How does a small protein hold on to a surface crowded with positive charge? The target is a bacterial endonuclease, and the site mixes arginines and lysines with nonpolar side chains and stretches of loop backbone. A partner has to accommodate all of these at once, and here that task falls to an 83-residue helical minibinder. Nothing was measured at the bench: every structure and every effect below is a computed prediction.

Target sequence: MNKKFIQLAKDRNLLYRGGFLPYNPTLLEHARNLRKHATPEERKLWKFLKSLPIRVLRQRPIDHYIVDFYIPAQNTVIEIDGGQHFSEVGKQMDSTRTKTLELYDLKVLRYTNLEIISEFDAVCKLLYSEFALDR

Starting binder sequence: MAKKFTKEELKIARSFRAFADFLDDEDDPDKLGELLRKVKKAIKIVKKKLSPEIRKAFGLDQYIEDYSDLNPDNPESIEALFQ

Predicted complex (target, then binder):
Amino acid sequence: MNKKFIQLAKDRNLLYRGGFLPYNPTLLEHARNLRKHATPEERKLWKFLKSLPIRVLRQRPIDHYIVDFYIPAQNTVIEIDGGQHFSEVGKQMDSTRTKTLELYDLKVLRYTNLEIISEFDAVCKLLYSEFALDR
Amino acid sequence: MAKKFTKEELKIARSFRAFADFLDDEDDPDKLGELLRKVKKAIKIVKKKLSPEIRKAFGLDQYIEDYSDLNPDNPESIEALFQ
């Protein structure tokens, strides 16, 4: 259990379950729906990640957000950018999301849908190396 | 250095991994308690029958660590946040 974040969870009214980072439990139903209705890019990356000898969670509530993939042992979140955001509000929400995840000492790796579709072998090679599986 | 595992060890490792991955997708509180009870029982079998080497090869140790702290009767207890 990572007790480092207990005070942060209290301050932000979050639930803390063993082996997981603090999260807003009202997100659980939406997270389940996202897993049932995964995009093709999400399903493609999920299939690869599940083939690795690591625990990976998909559509996981952390704080007030649902992250696409979370790897607990590596303190890593992987996000697939589903589109380009041109609005100033969208850009501010993305920055707040990243800053919040960094409070939990999470590394955030981001890939576009295009990278998953068109450069997938390179993405897989980078992830394999990132998780020290090529040593 | 290739490490060979027995057919029984591989079956246990694969079955545990598959069940744990299914449990991770299941967030319904009404179902989670029963699933957690089953996986904690399976953890005892895994620890008894599988060597550290096969557990590492299948990434099982993180699942074992993460599930060991959960209470099947109240898996999302706020008391766990403040204990």

Each mutant carries one change to the binder and is compared with the template, meaning the best design so far.

Q: Asp24, in the binder's first helix, forms a salt bridge with the target's Arg55 and rests against its Leu57. What happens to binding with Asp24→Arg?

A: Predicted binding drops sharply, and the mutant has no reliable docked position. The change probably turns an attraction into a repulsion by setting a long, positive side chain beside Arg55.

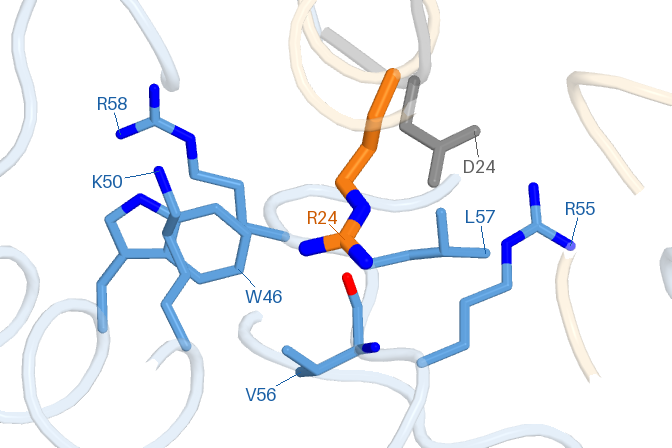
Asp24→Arg overlaid on the template's pose near target Arg55, Leu57 and Arg58, with the old side chain gray, the new one orange and target residues blue. These views use one predicted model apiece and draw its polar contacts as dashes; the text follows the consensus of the predictions, so the two can differ.

Q: The binder's Arg17, also in helix 1, hydrogen-bonds to the backbone of target Lys50, Leu52 and Ile54. Should Arg17→Phe be a priority?

A: No, predicted binding falls steeply, and no trustworthy complex emerges. Arginine can donate hydrogen bonds to several backbone carbonyls at once, whereas a phenyl ring donates none, so an anchor is likely lost.

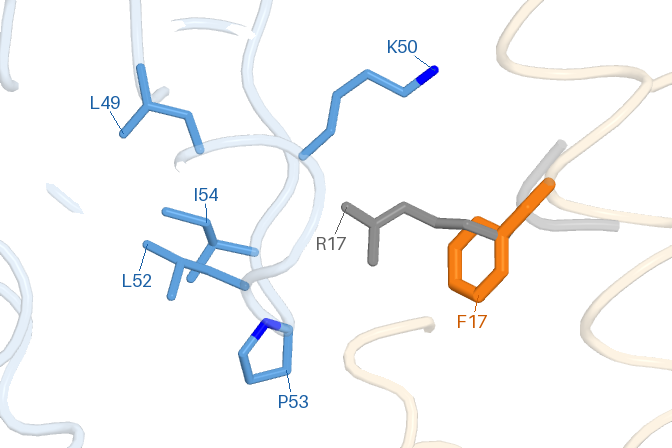
Arg17→Phe overlaid on the template's pose beside target Lys50, Leu52 and Ile54.

Q: Asp27, in a binder loop, lies against target Arg32 and pairs with the charge of Arg35. Does Asp27→Trp weaken or strengthen the grip?

A: Neither, as the modelled grip is essentially unchanged. The binder shifts, with Trp27 against target Phe20 and its backbone hydrogen-bonded to Arg32. Binder Asp25 takes over the salt bridge to Arg35, while binder Tyr67 leaves target Arg55. The gains and losses seem to cancel.

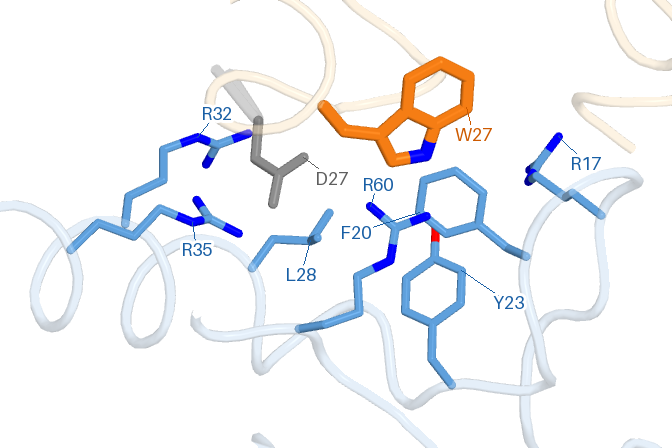
Asp27→Trp with target Phe20, Arg32 and Arg35.

Q: Leu32, in the binder's second helix, has no lasting contact with the target. If the binder carried Leu32→Phe, would it bind more strongly?

A: No, it is predicted to weaken. The ring reaches target Phe20 and the binder moves, gaining contacts from its Asp27 to target Arg32 and from its Ile78 to target Tyr16. However, binder Asp21 comes away from target Lys50, and binder Glu76 from target Arg17. The new position apparently costs more than it brings.

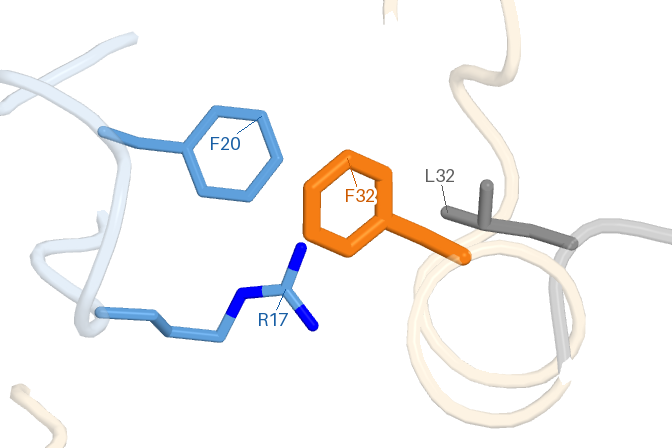
Leu32→Phe with target Arg17 and Phe20.

Q: Suppose Asp24→Tyr replaces the binder's acid next to target Arg55 and Leu57. What happens to binding?

A: Computed binding decreases greatly, and the binder finds no convincing placement. An aromatic ring can stack on arginine, but it cannot form a salt bridge, and it may be too bulky here.

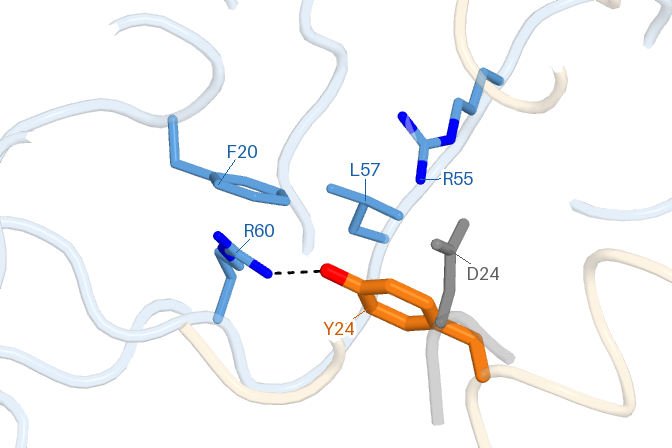
Asp24→Tyr with target Phe20, Arg55, Leu57 and Arg60.

Q: Asp21, in binder helix 1, leans on target Lys50. Does Asp21→Ala deserve priority?

A: No, expected binding is much poorer. Ala21 makes no persistent contact with the target. Although the aspartate shows no salt bridge, its reach and its negative charge near the lysine may both help to seat the helix.

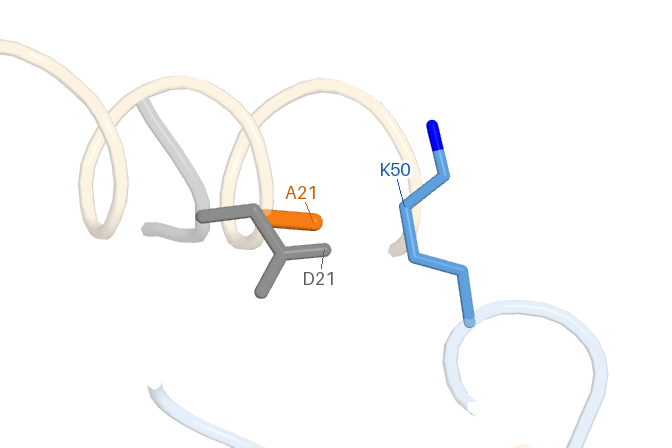
Asp21→Ala with target Lys50.

Q: Gln83, the binder's last residue, has no stable partner on the target in this template. Would Gln83→Leu loosen or tighten the hold?

A: The predicted hold stays about the same. Leu83 settles against target Phe20, Tyr23 and Arg60, so this patch accepts a nonpolar group. The contacts do not explain why that brings no gain.

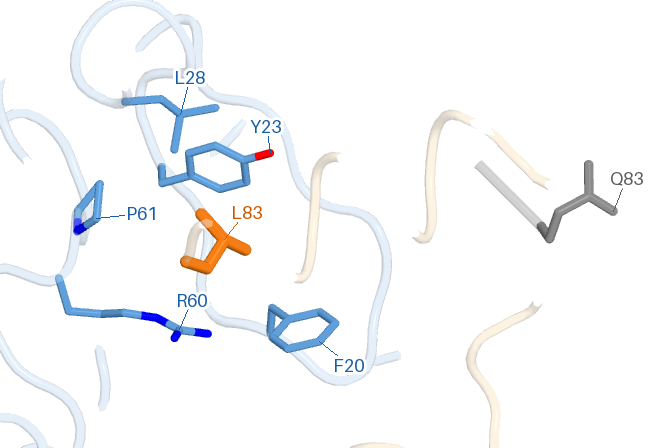
Gln83→Leu, with the old binder overlaid on the new pose, near target Phe20, Tyr23 and Arg60.

Q: Phe82, in the binder's fifth helix, makes no consistent contact with the target. Would binding be stronger with Phe82→Leu?

A: Yes, it is predicted to strengthen, and this mutant becomes the template. Leu82 only grazes target Leu28 and Arg60, but the neighboring Gln83 gains a hydrogen bond to the backbone of target Phe20. The benefit may be indirect, with the smaller side chain letting the binder's tail settle onto the target loop.

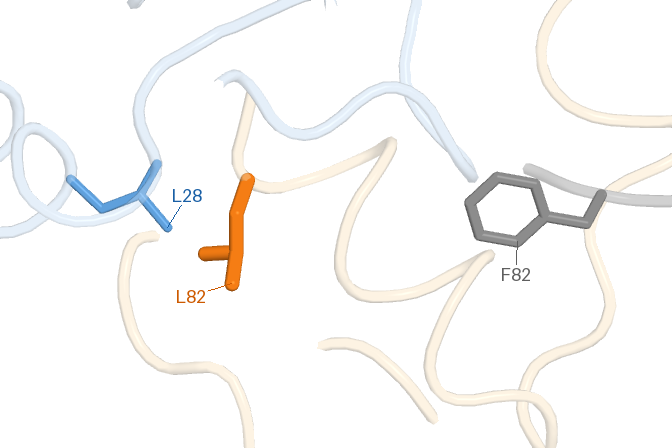
Phe82→Leu, with the old binder overlaid on the new pose, beside target Leu28.

Q: In the new template, binder Asp24 still engages target Arg55 and Leu57, and its backbone also hydrogen-bonds to target Arg60. What follows from Asp24→Glu?

A: Predicted binding decreases sharply. Glu24 keeps the salt bridge and the backbone bond but no longer rests on Leu57. The binder also loses the contact of its Tyr67 with Arg55 and the bond from its Gln83 to target Phe20. Together with the arginine and tyrosine mutants, this suggests that the position needs a short acid, and that one extra methylene is too much.

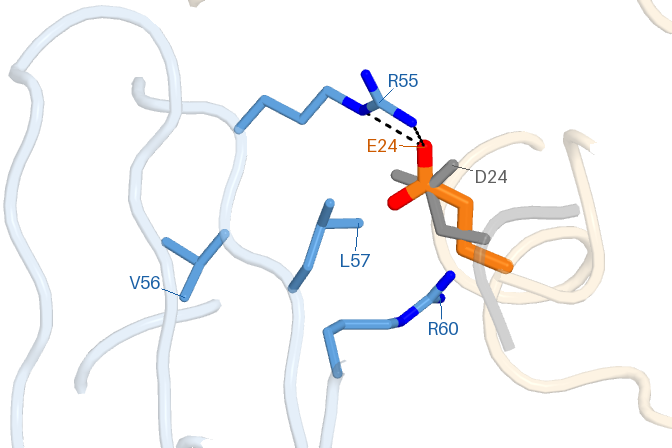
Asp24→Glu with target Arg55, Leu57 and Arg60.

Q: Asp66, in binder helix 4, touches target Phe20 and forms a salt bridge with target Arg55. Should Asp66→Ala be prioritized?

A: Yes, predicted binding rises, and the template now carries Phe82→Leu/Asp66→Ala. Ala66 still touches Arg55, without the salt bridge. Binder Gln62 trades its packing on Arg55 for a hydrogen bond to that residue's backbone and a contact with target Ile54. Binder Gln83 gains packing against target Phe20, while binder Tyr67 eases off Arg55. With binder Asp24 already paired to that arginine, a second acid may be worth less than the room its removal creates.

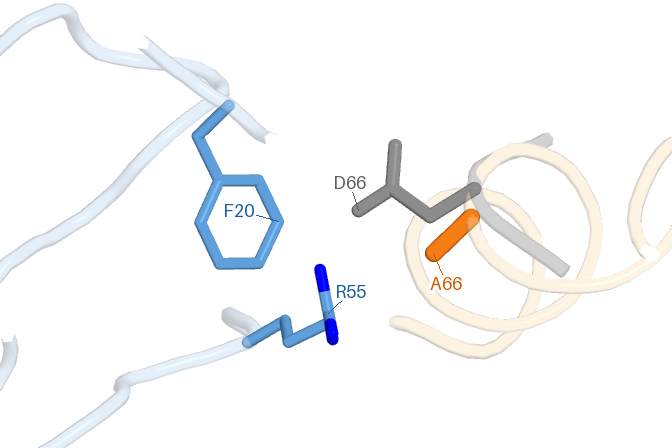
Asp66→Ala with target Phe20 and Arg55.

Q: Binder Gln83 now hydrogen-bonds to the backbone of target Phe20, Leu21 and Pro61, and lies against Phe20 and Tyr23. Does Gln83→Asp weaken or strengthen the grip?

A: It greatly weakens the modelled grip. Asp83 keeps only the packing on Phe20, and binder Asp21, Asp24 and Glu76 lose contacts with target Lys50, Arg60 and Arg17, respectively. A carboxylate cannot donate hydrogen bonds as an amide does, and its charge probably sits poorly among backbone carbonyls.

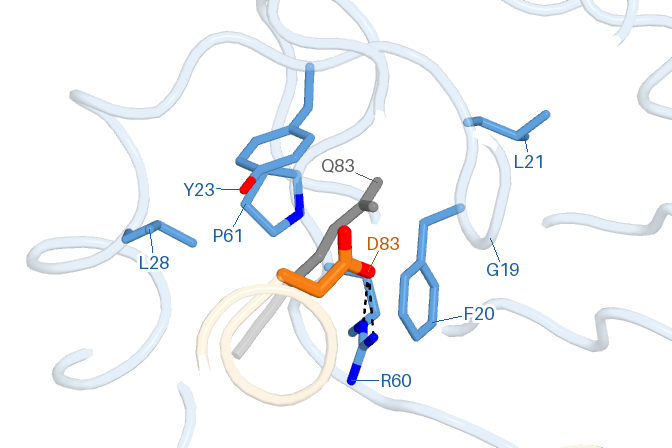
Gln83→Asp with target Phe20, Leu21, Tyr23 and Pro61.

Q: Tyr67, in binder helix 4, now only brushes target Arg55. If the binder carried Tyr67→Glu, would binding improve?

A: No, it is expected to be far weaker, with no dependable bound arrangement. An acid near arginine looks attractive, and the loss of such a light contact does not explain the result. The ring may instead support the binder's own structure.

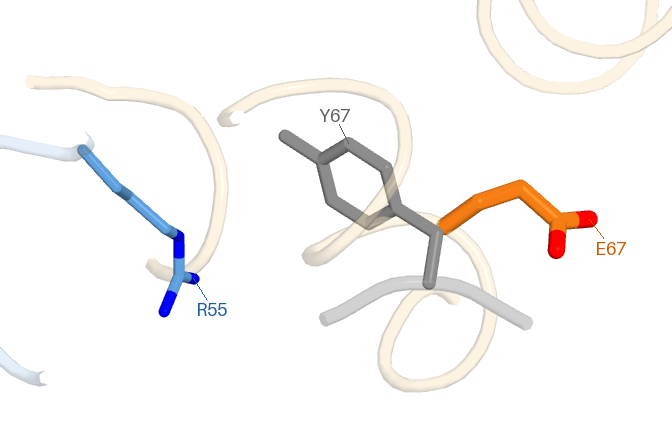
Tyr67→Glu with target Arg55.

Q: One helical turn away, binder Tyr63 lies against target Arg55. What does Tyr63→Arg do to binding?

A: Predicted binding decreases heavily. Arg63 still touches Arg55, but this brings two positive charges together. Binder Tyr67 regains its contact with Arg55, while binder Asp21 and Gln62 leave target Lys50 and Ile54. Repulsion is the likely cause.

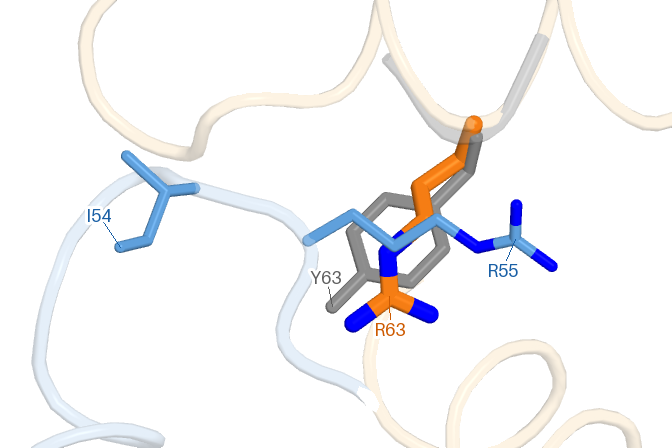
Tyr63→Arg with target Ile54 and Arg55.

Q: Is Gln83→Glu worth prioritizing, given that the binder's glutamine bonds to the backbone of target Phe20, Leu21 and Pro61?

A: No, computed binding falls a long way. Glu83 packs against target Phe20 and Tyr23, hydrogen-bonds to Tyr23, and bonds through its own backbone to target Arg60. Yet all three bonds to the target's backbone vanish, and binder Glu76 leaves target Arg17. Glutamate matches glutamine in length, which points to the added charge or the missing donor. Neutral leucine was tolerated here, though in an earlier template that lacked those bonds.

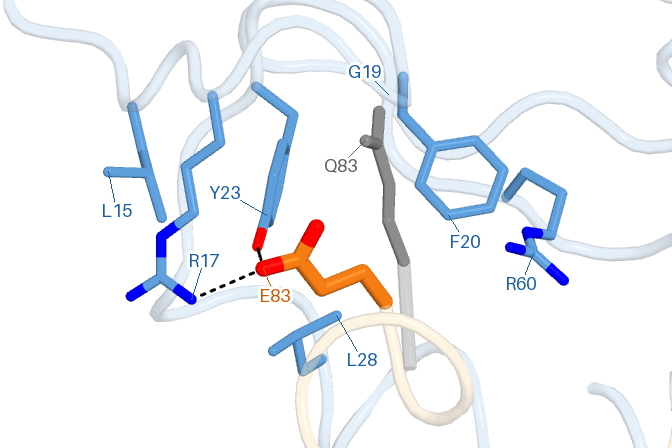
Gln83→Glu with target Phe20, Tyr23 and Arg60.

Q: The binder's loop residue Asp27 still contacts target Arg32 and forms its salt bridge with Arg35. Does Asp27→Phe slacken or firm up the grip?

A: It weakens the predicted grip. Phe27 meets target Phe20 and Leu28, and the backbones of binder residues 27 and 25 bond to Arg32 and Arg35. But the salt bridge is gone, and binder Gln83 loses hold of target Tyr23 and Pro61. Tryptophan may have broken even because Asp25 replaced the salt bridge and the tail had no such contacts to lose.

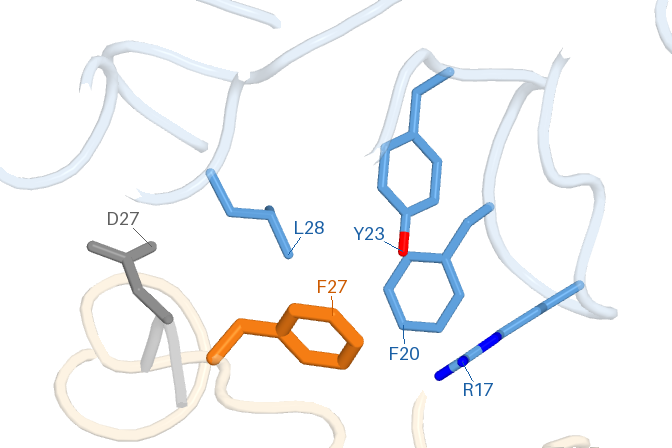
Asp27→Phe, with the old binder overlaid on the new pose, near target Phe20, Tyr23 and Leu28.

Q: Leu81, in binder helix 5, makes only glancing contact with target Arg60. Would Leu81→Asn make binding stronger?

A: No, modelled binding weakens. Asn81 has no regular partner on the target, and binder Gln83 loses its bonds to the backbone of target Leu21 and Pro61. Asparagine is polar and less suited to a helix, so it may unsettle the turn that positions the tail.

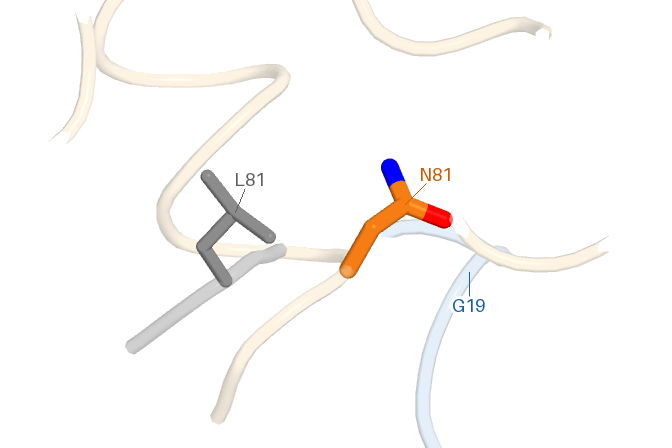
Leu81→Asn, with the old binder overlaid on the new pose, near target Gly19.

Q: Suppose Tyr67→Ser is introduced where the binder's ring skims target Arg55. What becomes of binding?

A: Predicted binding decreases drastically, and no credible docking is found. Serine is neutral yet fails as glutamate does, so the lost ring is a likelier cause than charge. It may brace helix 4, though the target contacts cannot show this.

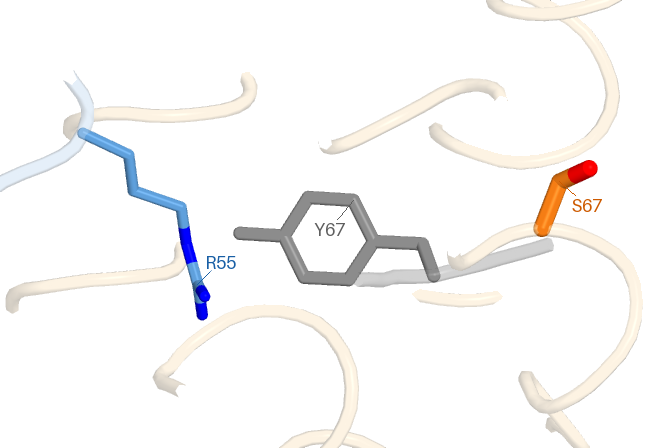
Tyr67→Ser overlaid on the template's pose beside target Arg55.

The best design overall is Phe82→Leu/Asp66→Ala. It is predicted to bind far better than the starting binder, and its interface is modelled with confidence.

Final binder sequence: MAKKFTKEELKIARSFRAFADFLDDEDDPDKLGELLRKVKKAIKIVKKKLSPEIRKAFGLDQYIEAYSDLNPDNPESIEALLQ

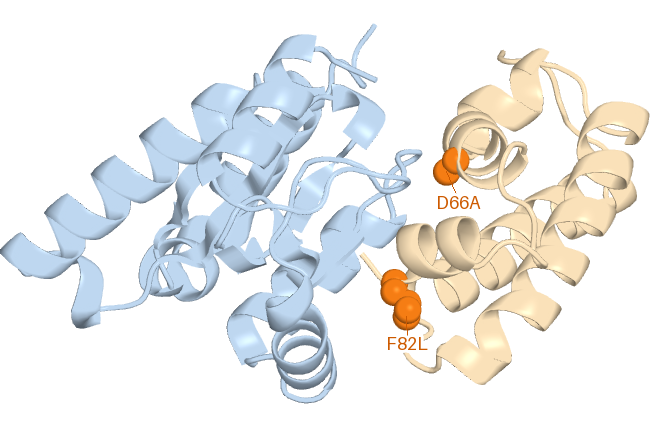
The whole final complex, with the target pale blue, the binder pale orange and the side chains that differ from the start shown as orange spheres.

Q: What does this target want from a binder?

A: The predictions favor precisely placed polar groups. In binder helix 1, they favor Arg17 donating hydrogen bonds to the target's backbone, Asp21 against target Lys50, and a short acid at position 24 facing target Arg55. Binder Asp25, Asp27 and Glu79 add salt bridges to target Arg58, Arg35 and Arg17, though of these three only Asp27 was varied.

In helix 4, they favor neutral neighbors for target Arg55: tyrosine at 63, a small alanine at 66, and Gln62 bonding to its backbone. Tyr67 is best kept despite its slight contact. At the binder's tail, leucines at 81 and 82 appear to position Gln83, whose neutral amide bonds to the target's backbone.

The predictions argue against positive charge beside target Arg55, longer side chains at binder position 24, an acid at 83, and aromatic rings added at 27 or 32, which reach target Phe20 without any net gain. Even on this positive surface, an acid is favored only where it fits.